# Fitting a nanobody to an HxlR family regulator

The nanobody covers a mixed surface on its target, a bacterial transcriptional regulator of the HxlR family. Helices present charged and nonpolar side chains, strands run beside them, and a proline-rich loop completes the site.

Target sequence: MRGKDGTFTEPGHRLVTDHSHQSRGDLFDPACPTRQLLDRLGGKWTSMAVKVLGDEHPGEVRFAELKRRMPGISQKMLAQTLRSLERDSLVDRRVEPTSPPKVHYRLTELGESLTEPIAALRDWAERHMARIDAAGQAWDAVRQGSEPRADA

Starting nanobody: QLQLQESGPGLVKPSETLSLTCTVSGGSLSDEDDGWSWIRQPPGKGLEWIGHIEADGNTYYNPSLENRVTISVDTSKNQFSLKLSSVTAADTAVYYCARMDGYNDDDDAFDYRGQGTLVTVSS

The predicted pose of the binder on its target:
């Protein structure tokens, strides 16, 4: 009995999570792998960078070319995106010893494996976002047109 | 404001080790977005990148110099250093320390560098 309020017996006792017996508790863990991945991909720049690098894989791409192919990204945001991808071992960063040095980026094997899940999301969005947008617009129009003002 | 100042002997004898220190003020060597470089300009020639150290301690050296170069960091003094061993007259140059964006390699990569110090290698 959780006994928080004492007014009613809660019908659902919170399950005690035991990693040796119940993996379902891990699905609701805020640190679950799916949530962590979605948090990393939630910014549009991460998935765009993976796509650009994936299209050139196994070839390497320079910072300026990445920026050119990601319209609207600032230099600071692209550097942060690349640092995050390198930190997570999704991108290799190679410094060519010229004057000044040139820096080259490519997907790691793990980063390349991420291109297919991202492409699947893009394909789904291309097929369905127009329907979603239209439904939202219809919902908004009905509410605006069917919600009379409280004219006294 | 970030400031970089080179220091060290202006004259080094052939076969000895050139040793320079860069003191950083208005910034931190621990900043993970930044890297720290040594570059040089021989008389009448263009800039030559010597090497680079990042906040995580990784070093990258010009392959033509890599067997003679060591770059190190003293975070307690906010300084980083260059050692170039076995110098010859060809190592005579103005030496600069610089901050680099470790990810962006466009023309702004050396937008924060010191005034430079001339090191002459002579008997």
């Amino acid at each position: 009995m959780r006994g928080k309020d004492g007014t009613f017996t809660e019908p659902g006792h919170r399950l005690v999570t035991d990693h040796s017996h119940q993996s379902r508790g891990d699905l609701f863990d805020p640190a679950c792998p799916t949530r962590q991945l979605l948090d990393r991909l939630g910014g549009k720049w991460t998935s765009m960078a993976v796509k650009v690098l994936g299209d050139e894989h196994p070839g390497e791409v320079r910072f300026a070319e990445l920026k050119r192919r990601m319209p609207g990204i600032s230099q600071k945001m692209l550097a942060q995106t690349l640092r995050s991808l390198e930190r997570d071992s999704l991108v290799d960063r190679r410094v060519e010893p010229t004057s000044p040095p040139k820096v080259h980026y490519r997907l790691t094997e793990l980063g390349e494996s991420l291109t297919e899940p991202i492409a699947a999301l893009r394909d789904w969005a291309e097929r369905h976002m127009a329907r979603i947008d239209a439904a939202g617009q219809a919902w908004d129009a009905v509410r605006q047109g069917s919600e009379p003002r409280a004219d006294a | 404001q970030l400031q970089l100042q080179e220091s060290g002997p202006g004259l080094v004898k052939p076969s000895e080790t050139l040793s320079l220190t860069c003191t950083v003020s208005g910034g931190s060597l621990s900043d993970e977005d930044d890297g720290w470089s040594w570059i040089r300009q021989p008389p009448g020639k263009g800039l030559e990148w010597i090497g680079h150290i990042e906040a995580d301690g990784n070093t990258y050296y010009n392959p033509s110099l890599e067997n003679r170069v060591t770059i190190s960091v003293d975070t307690s003094k906010n300084q980083f250093s260059l050692k170039l061993s076995s110098v010859t007259a060809a190592d005579t140059a103005v030496y600069y320390c610089a901050r680099m964006d470790g990810y962006n390699d466009d023309d702004d990569a050396f937008d924060y560098r010191g005034q430079g110090t001339l090191v002459t290698v002579s008997s």

All structures and binding outcomes here are computed predictions, with no measurements behind them. Each candidate is made from the working design, the best so far, and compared with it. Numbering is sequential along each chain and follows no antibody scheme. Target residues are labelled as such; all others belong to the nanobody.

## Candidate 1: Tyr103Phe

Given Tyr103Phe, the model expects diminished binding. In CDR3, Tyr103 nestles among target Ala79, Leu82, Arg83, Glu86, Arg93 and Tyr105, with a hydrogen bond to target Glu86 and a backbone hydrogen bond to target Tyr105. Phenylalanine keeps the ring but lacks the hydroxyl, which suggests that the bond to the glutamate matters. The variant cannot be placed reliably, so its contacts are unknown.

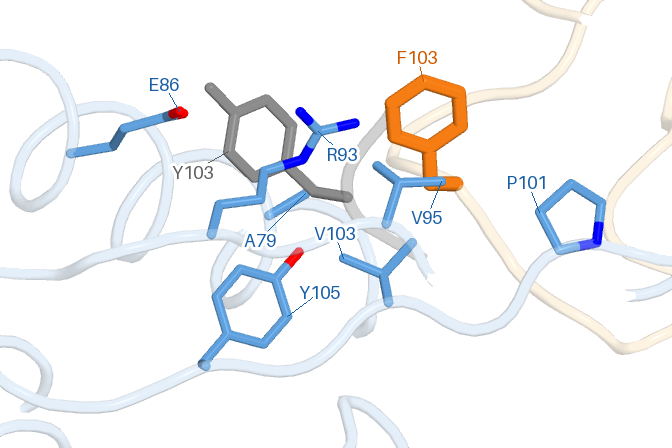
Tyr103Phe laid onto the earlier pose, with the old side chain gray, the new one orange and target residues, including Glu86, Arg93 and Tyr105, blue. The close-ups each come from a single predicted structure, whose polar contacts are dashed; some don't hold up in repeat predictions, and the text doesn't count them.

## Candidate 2: Tyr60Met

The computed verdict on Tyr60Met is detrimental. Tyr60, in CDR2, rests against target Val95, and so does methionine. The contacts leave the loss unexplained, although a flexible chain may cover this strand less well than a rigid ring.

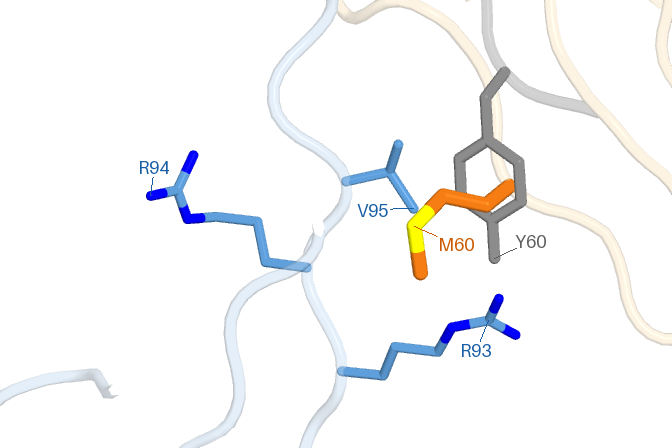
Tyr60Met beside target Arg93, Arg94 and Val95.

## Candidate 3: Asn104Ser

According to the structural model, Asn104Ser leaves binding about the same. Asn104, in CDR3, touches target Phe63 and hydrogen-bonds to target Gln75. Serine does both and also packs against that glutamine, so a smaller neutral polar group seems sufficient. New contacts elsewhere, including a salt bridge from Asp101 to target Arg83, bring no clear gain, and the edit is not kept.

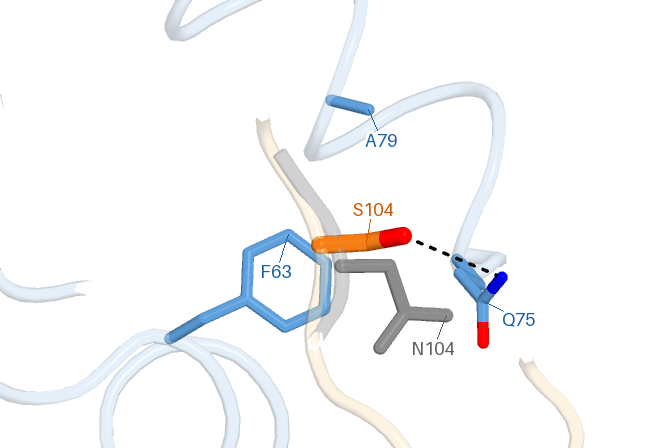
Asn104Ser with target Phe63, Gln75 and Ala79.

## Candidate 4: Tyr103Gly

Tyr103Gly is predicted to make a far worse binder. Glycine removes both the ring that lies between the target's helix and strands and the hydroxyl that reaches target Glu86. No dependable pose emerges; lost packing and a looser CDR3 are plausible causes.

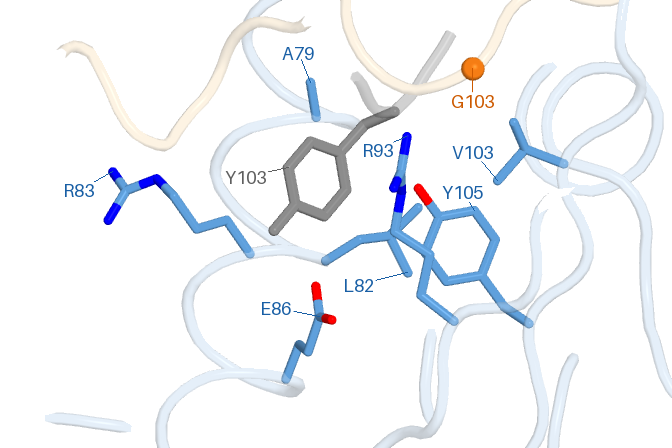
Tyr103Gly among target Ala79, Leu82, Arg83 and Glu86.

## Candidate 5: Tyr103Glu

In the Tyr103Glu variant, the modelled interaction is greatly weakened. Its position on the target is uncertain. In the tyrosine's place, glutamate would give up aromatic packing and could bring a negative charge near target Glu86.

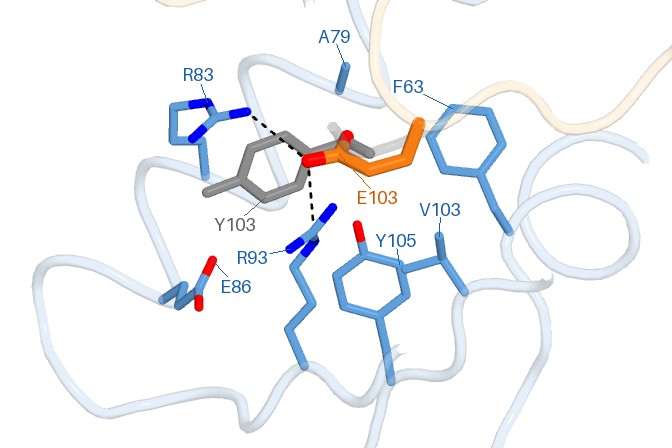
Tyr103Glu with target Arg83, Glu86 and Arg93.

## Candidate 6: Tyr103His

Given Tyr103His, the model expects sharply diminished binding and finds no convincing pose. Histidine is aromatic and can form hydrogen bonds, but it is shorter than tyrosine. It probably cannot fill the same space while reaching target Glu86.

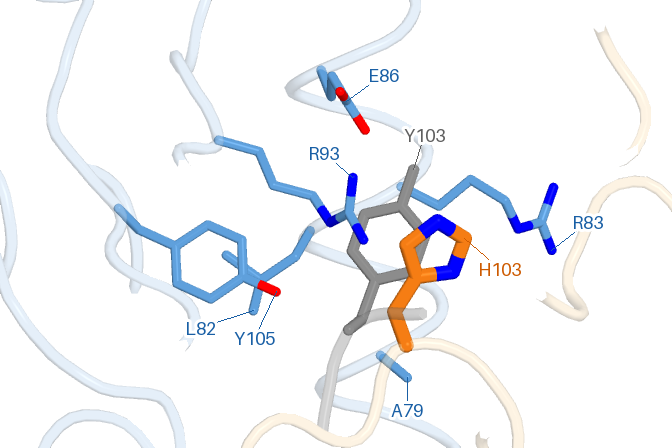
Tyr103His laid onto the earlier pose, near target Leu82, Glu86 and Tyr105.

## Candidate 7: Asn104Leu

The computed verdict on Asn104Leu is strongly detrimental. Leucine is close to asparagine in size, but its side chain cannot hydrogen-bond to target Gln75. The position appears to need polarity, though the variant has no reliable pose to confirm this.

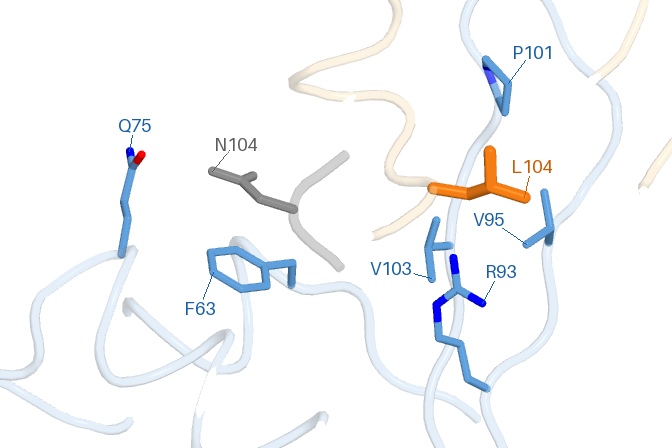
Asn104Leu laid onto the earlier pose, with target Phe63 and Gln75.

## Candidate 8: Asp106Ser

According to the structural model, Asp106Ser increases binding. Neither residue holds a lasting contact with the target, so direct contacts do not explain the gain. The position lies in a run of aspartates in CDR3, and removing a charge may ease repulsion within the loop. This candidate becomes the working design.

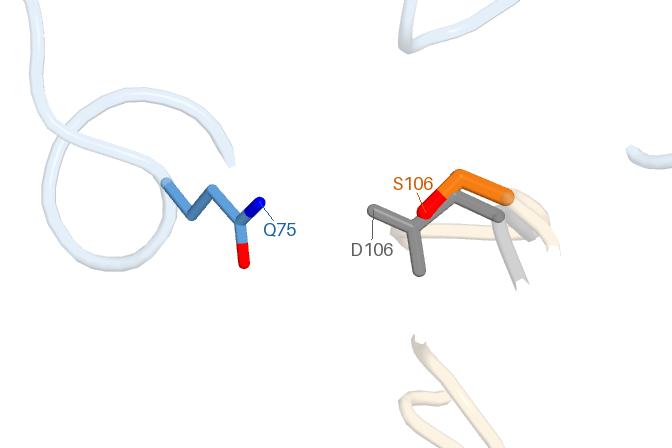
Asp106Ser shown with target Gln75.

## Candidate 9: Asn104Asp

Asn104Asp is expected to give a much poorer binder. Aspartate preserves the shape of asparagine but would put a charged group with no hydrogen to donate beside target Phe63 and Gln75. The pose is unresolved. Together with serine and leucine, this result suggests a preference for a side chain that is polar yet neutral.

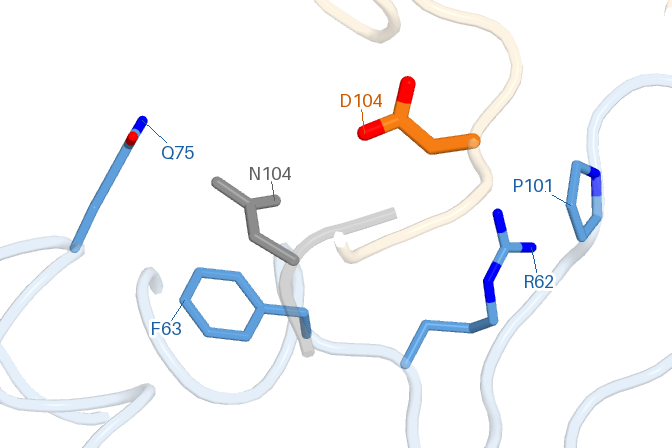
Asn104Asp laid onto the earlier pose, with target Arg62, Phe63 and Gln75.

## Candidate 10: Phe110Met

In the Phe110Met variant, the predicted interaction is roughly preserved. Phe110, in CDR3, touches target Pro100 in the starting design but has no persistent target contact in the working design. Methionine has none either, and the loss of packing between Met100 and target Pro101 seems to cost little. Phenylalanine stays.

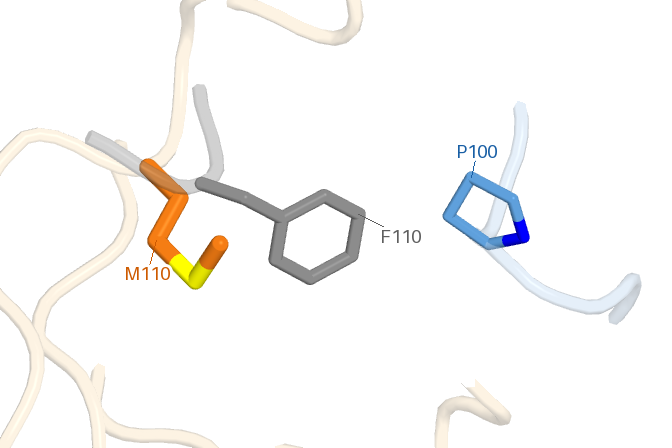
Phe110Met shown with target Pro100.

## Candidate 11: Tyr103Phe

Given Tyr103Phe, now alongside Ser106, the model expects greatly diminished binding. The nanobody shifts, and the ring lies against target Arg93, Val95 and Pro101, without the tyrosine's hydrogen bonds to target Glu86 and Tyr105.

In CDR1, Glu32 and Asp33 lose their salt bridges to target Arg83, while in CDR3 Asp105 loses its bond to the backbone of target Val103. New hydrogen bonds from CDR1 to target Gln80 and Arg83 evidently do not compensate. The hydroxyl may therefore help align the wider interface.

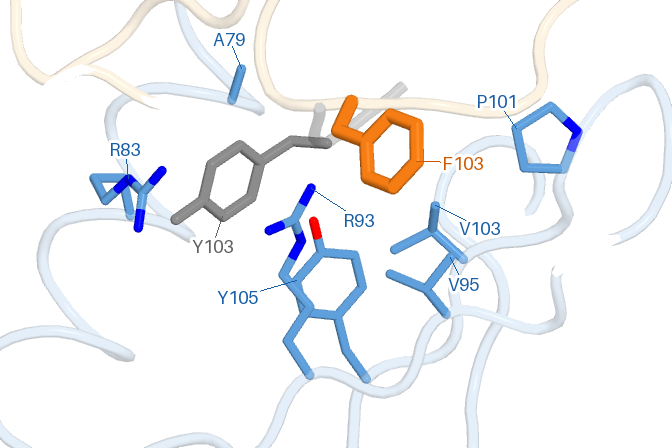
Tyr103Phe with target Arg83, Arg93, Val95 and Pro101.

## Candidate 12: Tyr103Asn

The computed verdict on Tyr103Asn is severely detrimental, and the model settles on no clear arrangement. Asparagine can donate a hydrogen bond, but it likely lacks both the reach to target Glu86 and the broad face that tyrosine offers the surrounding residues.

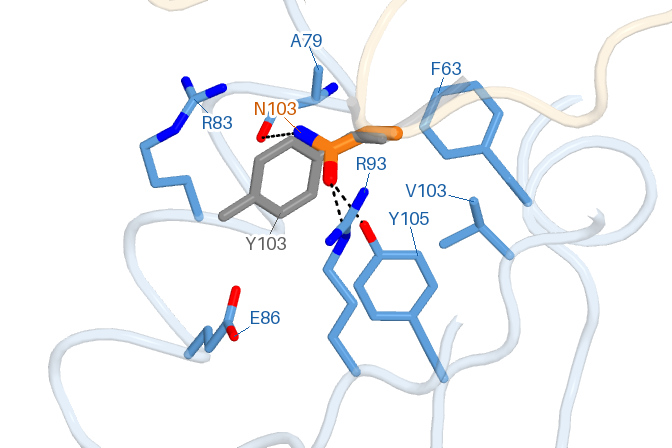
Tyr103Asn with target Ala79, Glu86 and Tyr105.

## Candidate 13: Asn58Arg

According to the structural model, Asn58Arg increases binding. Asn58, in CDR2, makes no sustained contact, whereas the longer, positive arginine forms a salt bridge with target Glu86. Hydrogen bonds also appear from Asp33 to target Gln80 and from Tyr60 to target Arg93. These gains seem to outweigh the nearby like charge of target Arg93 and the lost packing of framework Trp49 against target Thr98. The edit joins Ser106 in the working design.

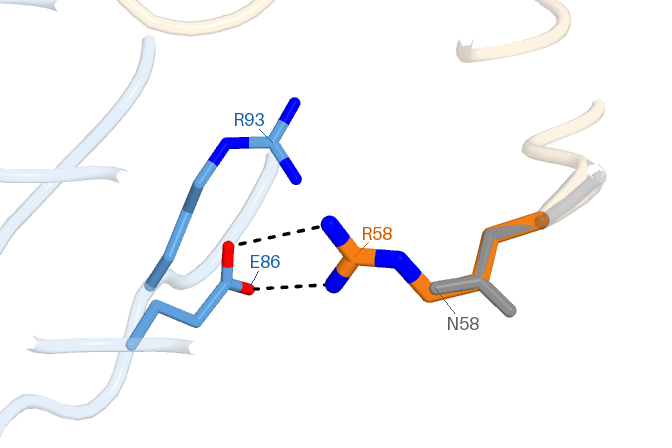
Asn58Arg with target Glu86 and Arg93, the old binder laid onto the new pose.

## Candidate 14: Asp105Ile

Asp105Ile is predicted to make a far worse binder. Asp105 pairs with target Arg62, lies against target Lys102 and Val103, and hydrogen-bonds to that valine's backbone. Isoleucine offers only nonpolar contact with target Pro101 and Val103. Other losses include the bond from Asn104 to target Gln75, so the carboxylate probably helps anchor this stretch of CDR3.

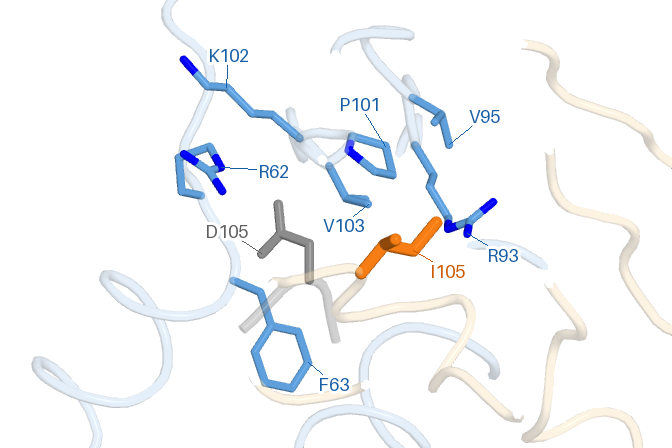
Asp105Ile with target Arg62, Pro101, Lys102 and Val103.

## Candidate 15: Gly102Leu

In the Gly102Leu variant, the modelled interaction is strengthened. Gly102, in CDR3, makes a backbone hydrogen bond to target Arg93. Leucine retains it and adds packing against target Val95, Pro101 and Val103, apparently covering a nonpolar patch that glycine leaves open. Tyr103 also gains a hydrogen bond to target Arg93, and Phe110 meets target Ser99. The edit is carried forward.

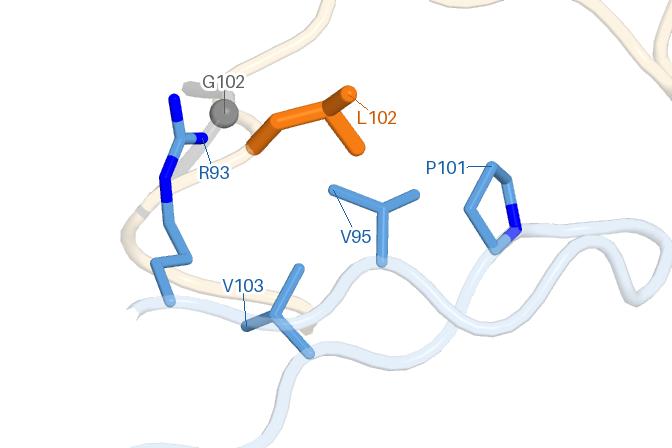
Gly102Leu with target Arg93, Val95, Pro101 and Val103.

## Candidate 16: Asp101Trp

Given Asp101Trp, the model expects much weaker binding. Asp101, in CDR3, only grazes target Ala79. Tryptophan reaches target Gln75, but Leu102 loses its backbone bond to target Arg93, and Tyr103 trades contact with target Leu82 and Arg83 for target Phe63. The bulky ring seems to dislodge its neighbours, and the edit is dropped.

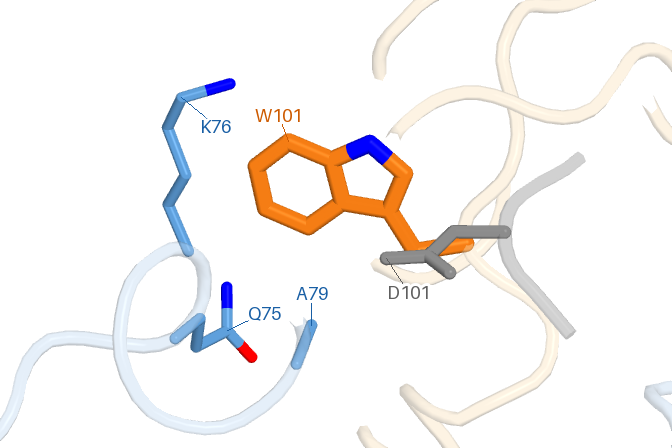
Asp101Trp with target Gln75, Lys76 and Ala79.

## The final design

The best design overall carries Asn58Arg/Gly102Leu/Asp106Ser. It ranks far above the start in predicted binding, and its interface is modelled with confidence.

Final nanobody: QLQLQESGPGLVKPSETLSLTCTVSGGSLSDEDDGWSWIRQPPGKGLEWIGHIEADGRTYYNPSLENRVTISVDTSKNQFSLKLSSVTAADTAVYYCARMDLYNDSDDAFDYRGQGTLVTVSS

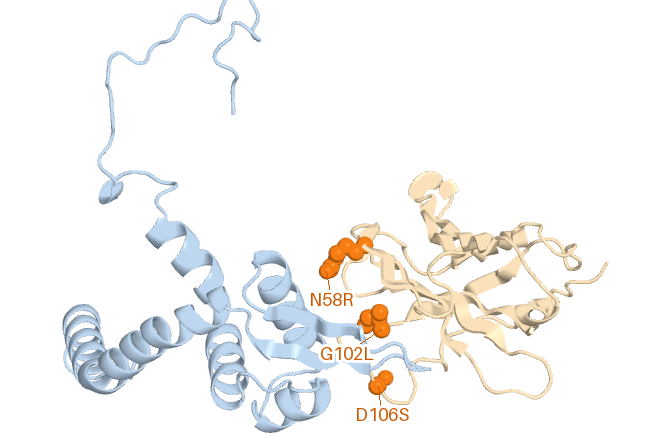
The whole final complex, with the target pale blue, the nanobody pale orange and the side chains that differ from the start as orange spheres.

## What this target wants from a binder

The predictions favor an interface centred on CDR3. Position 103 calls for tyrosine, with its ring packed between helix and strands and its hydroxyl at target Glu86. Leucine suits position 102, against the target's valines and Pro101. Position 104 takes a small, neutral polar residue, asparagine or serine, facing target Gln75, and position 105 favors aspartate opposite target Arg62.

Around this core, the predictions favor arginine at 58, tyrosine at 60 and serine over aspartate at 106, while 110 tolerates methionine. Asp33 and Glu54 pair with target Arg83 and Arg93 respectively, and Trp49 lies on the proline-rich loop, though no edit tests these positions.

The changes to avoid, on the same computed evidence, are replacing Tyr103, putting a nonpolar or acidic residue at 104, trading the charge at 105 for nonpolar contact, and crowding position 101 with a large ring.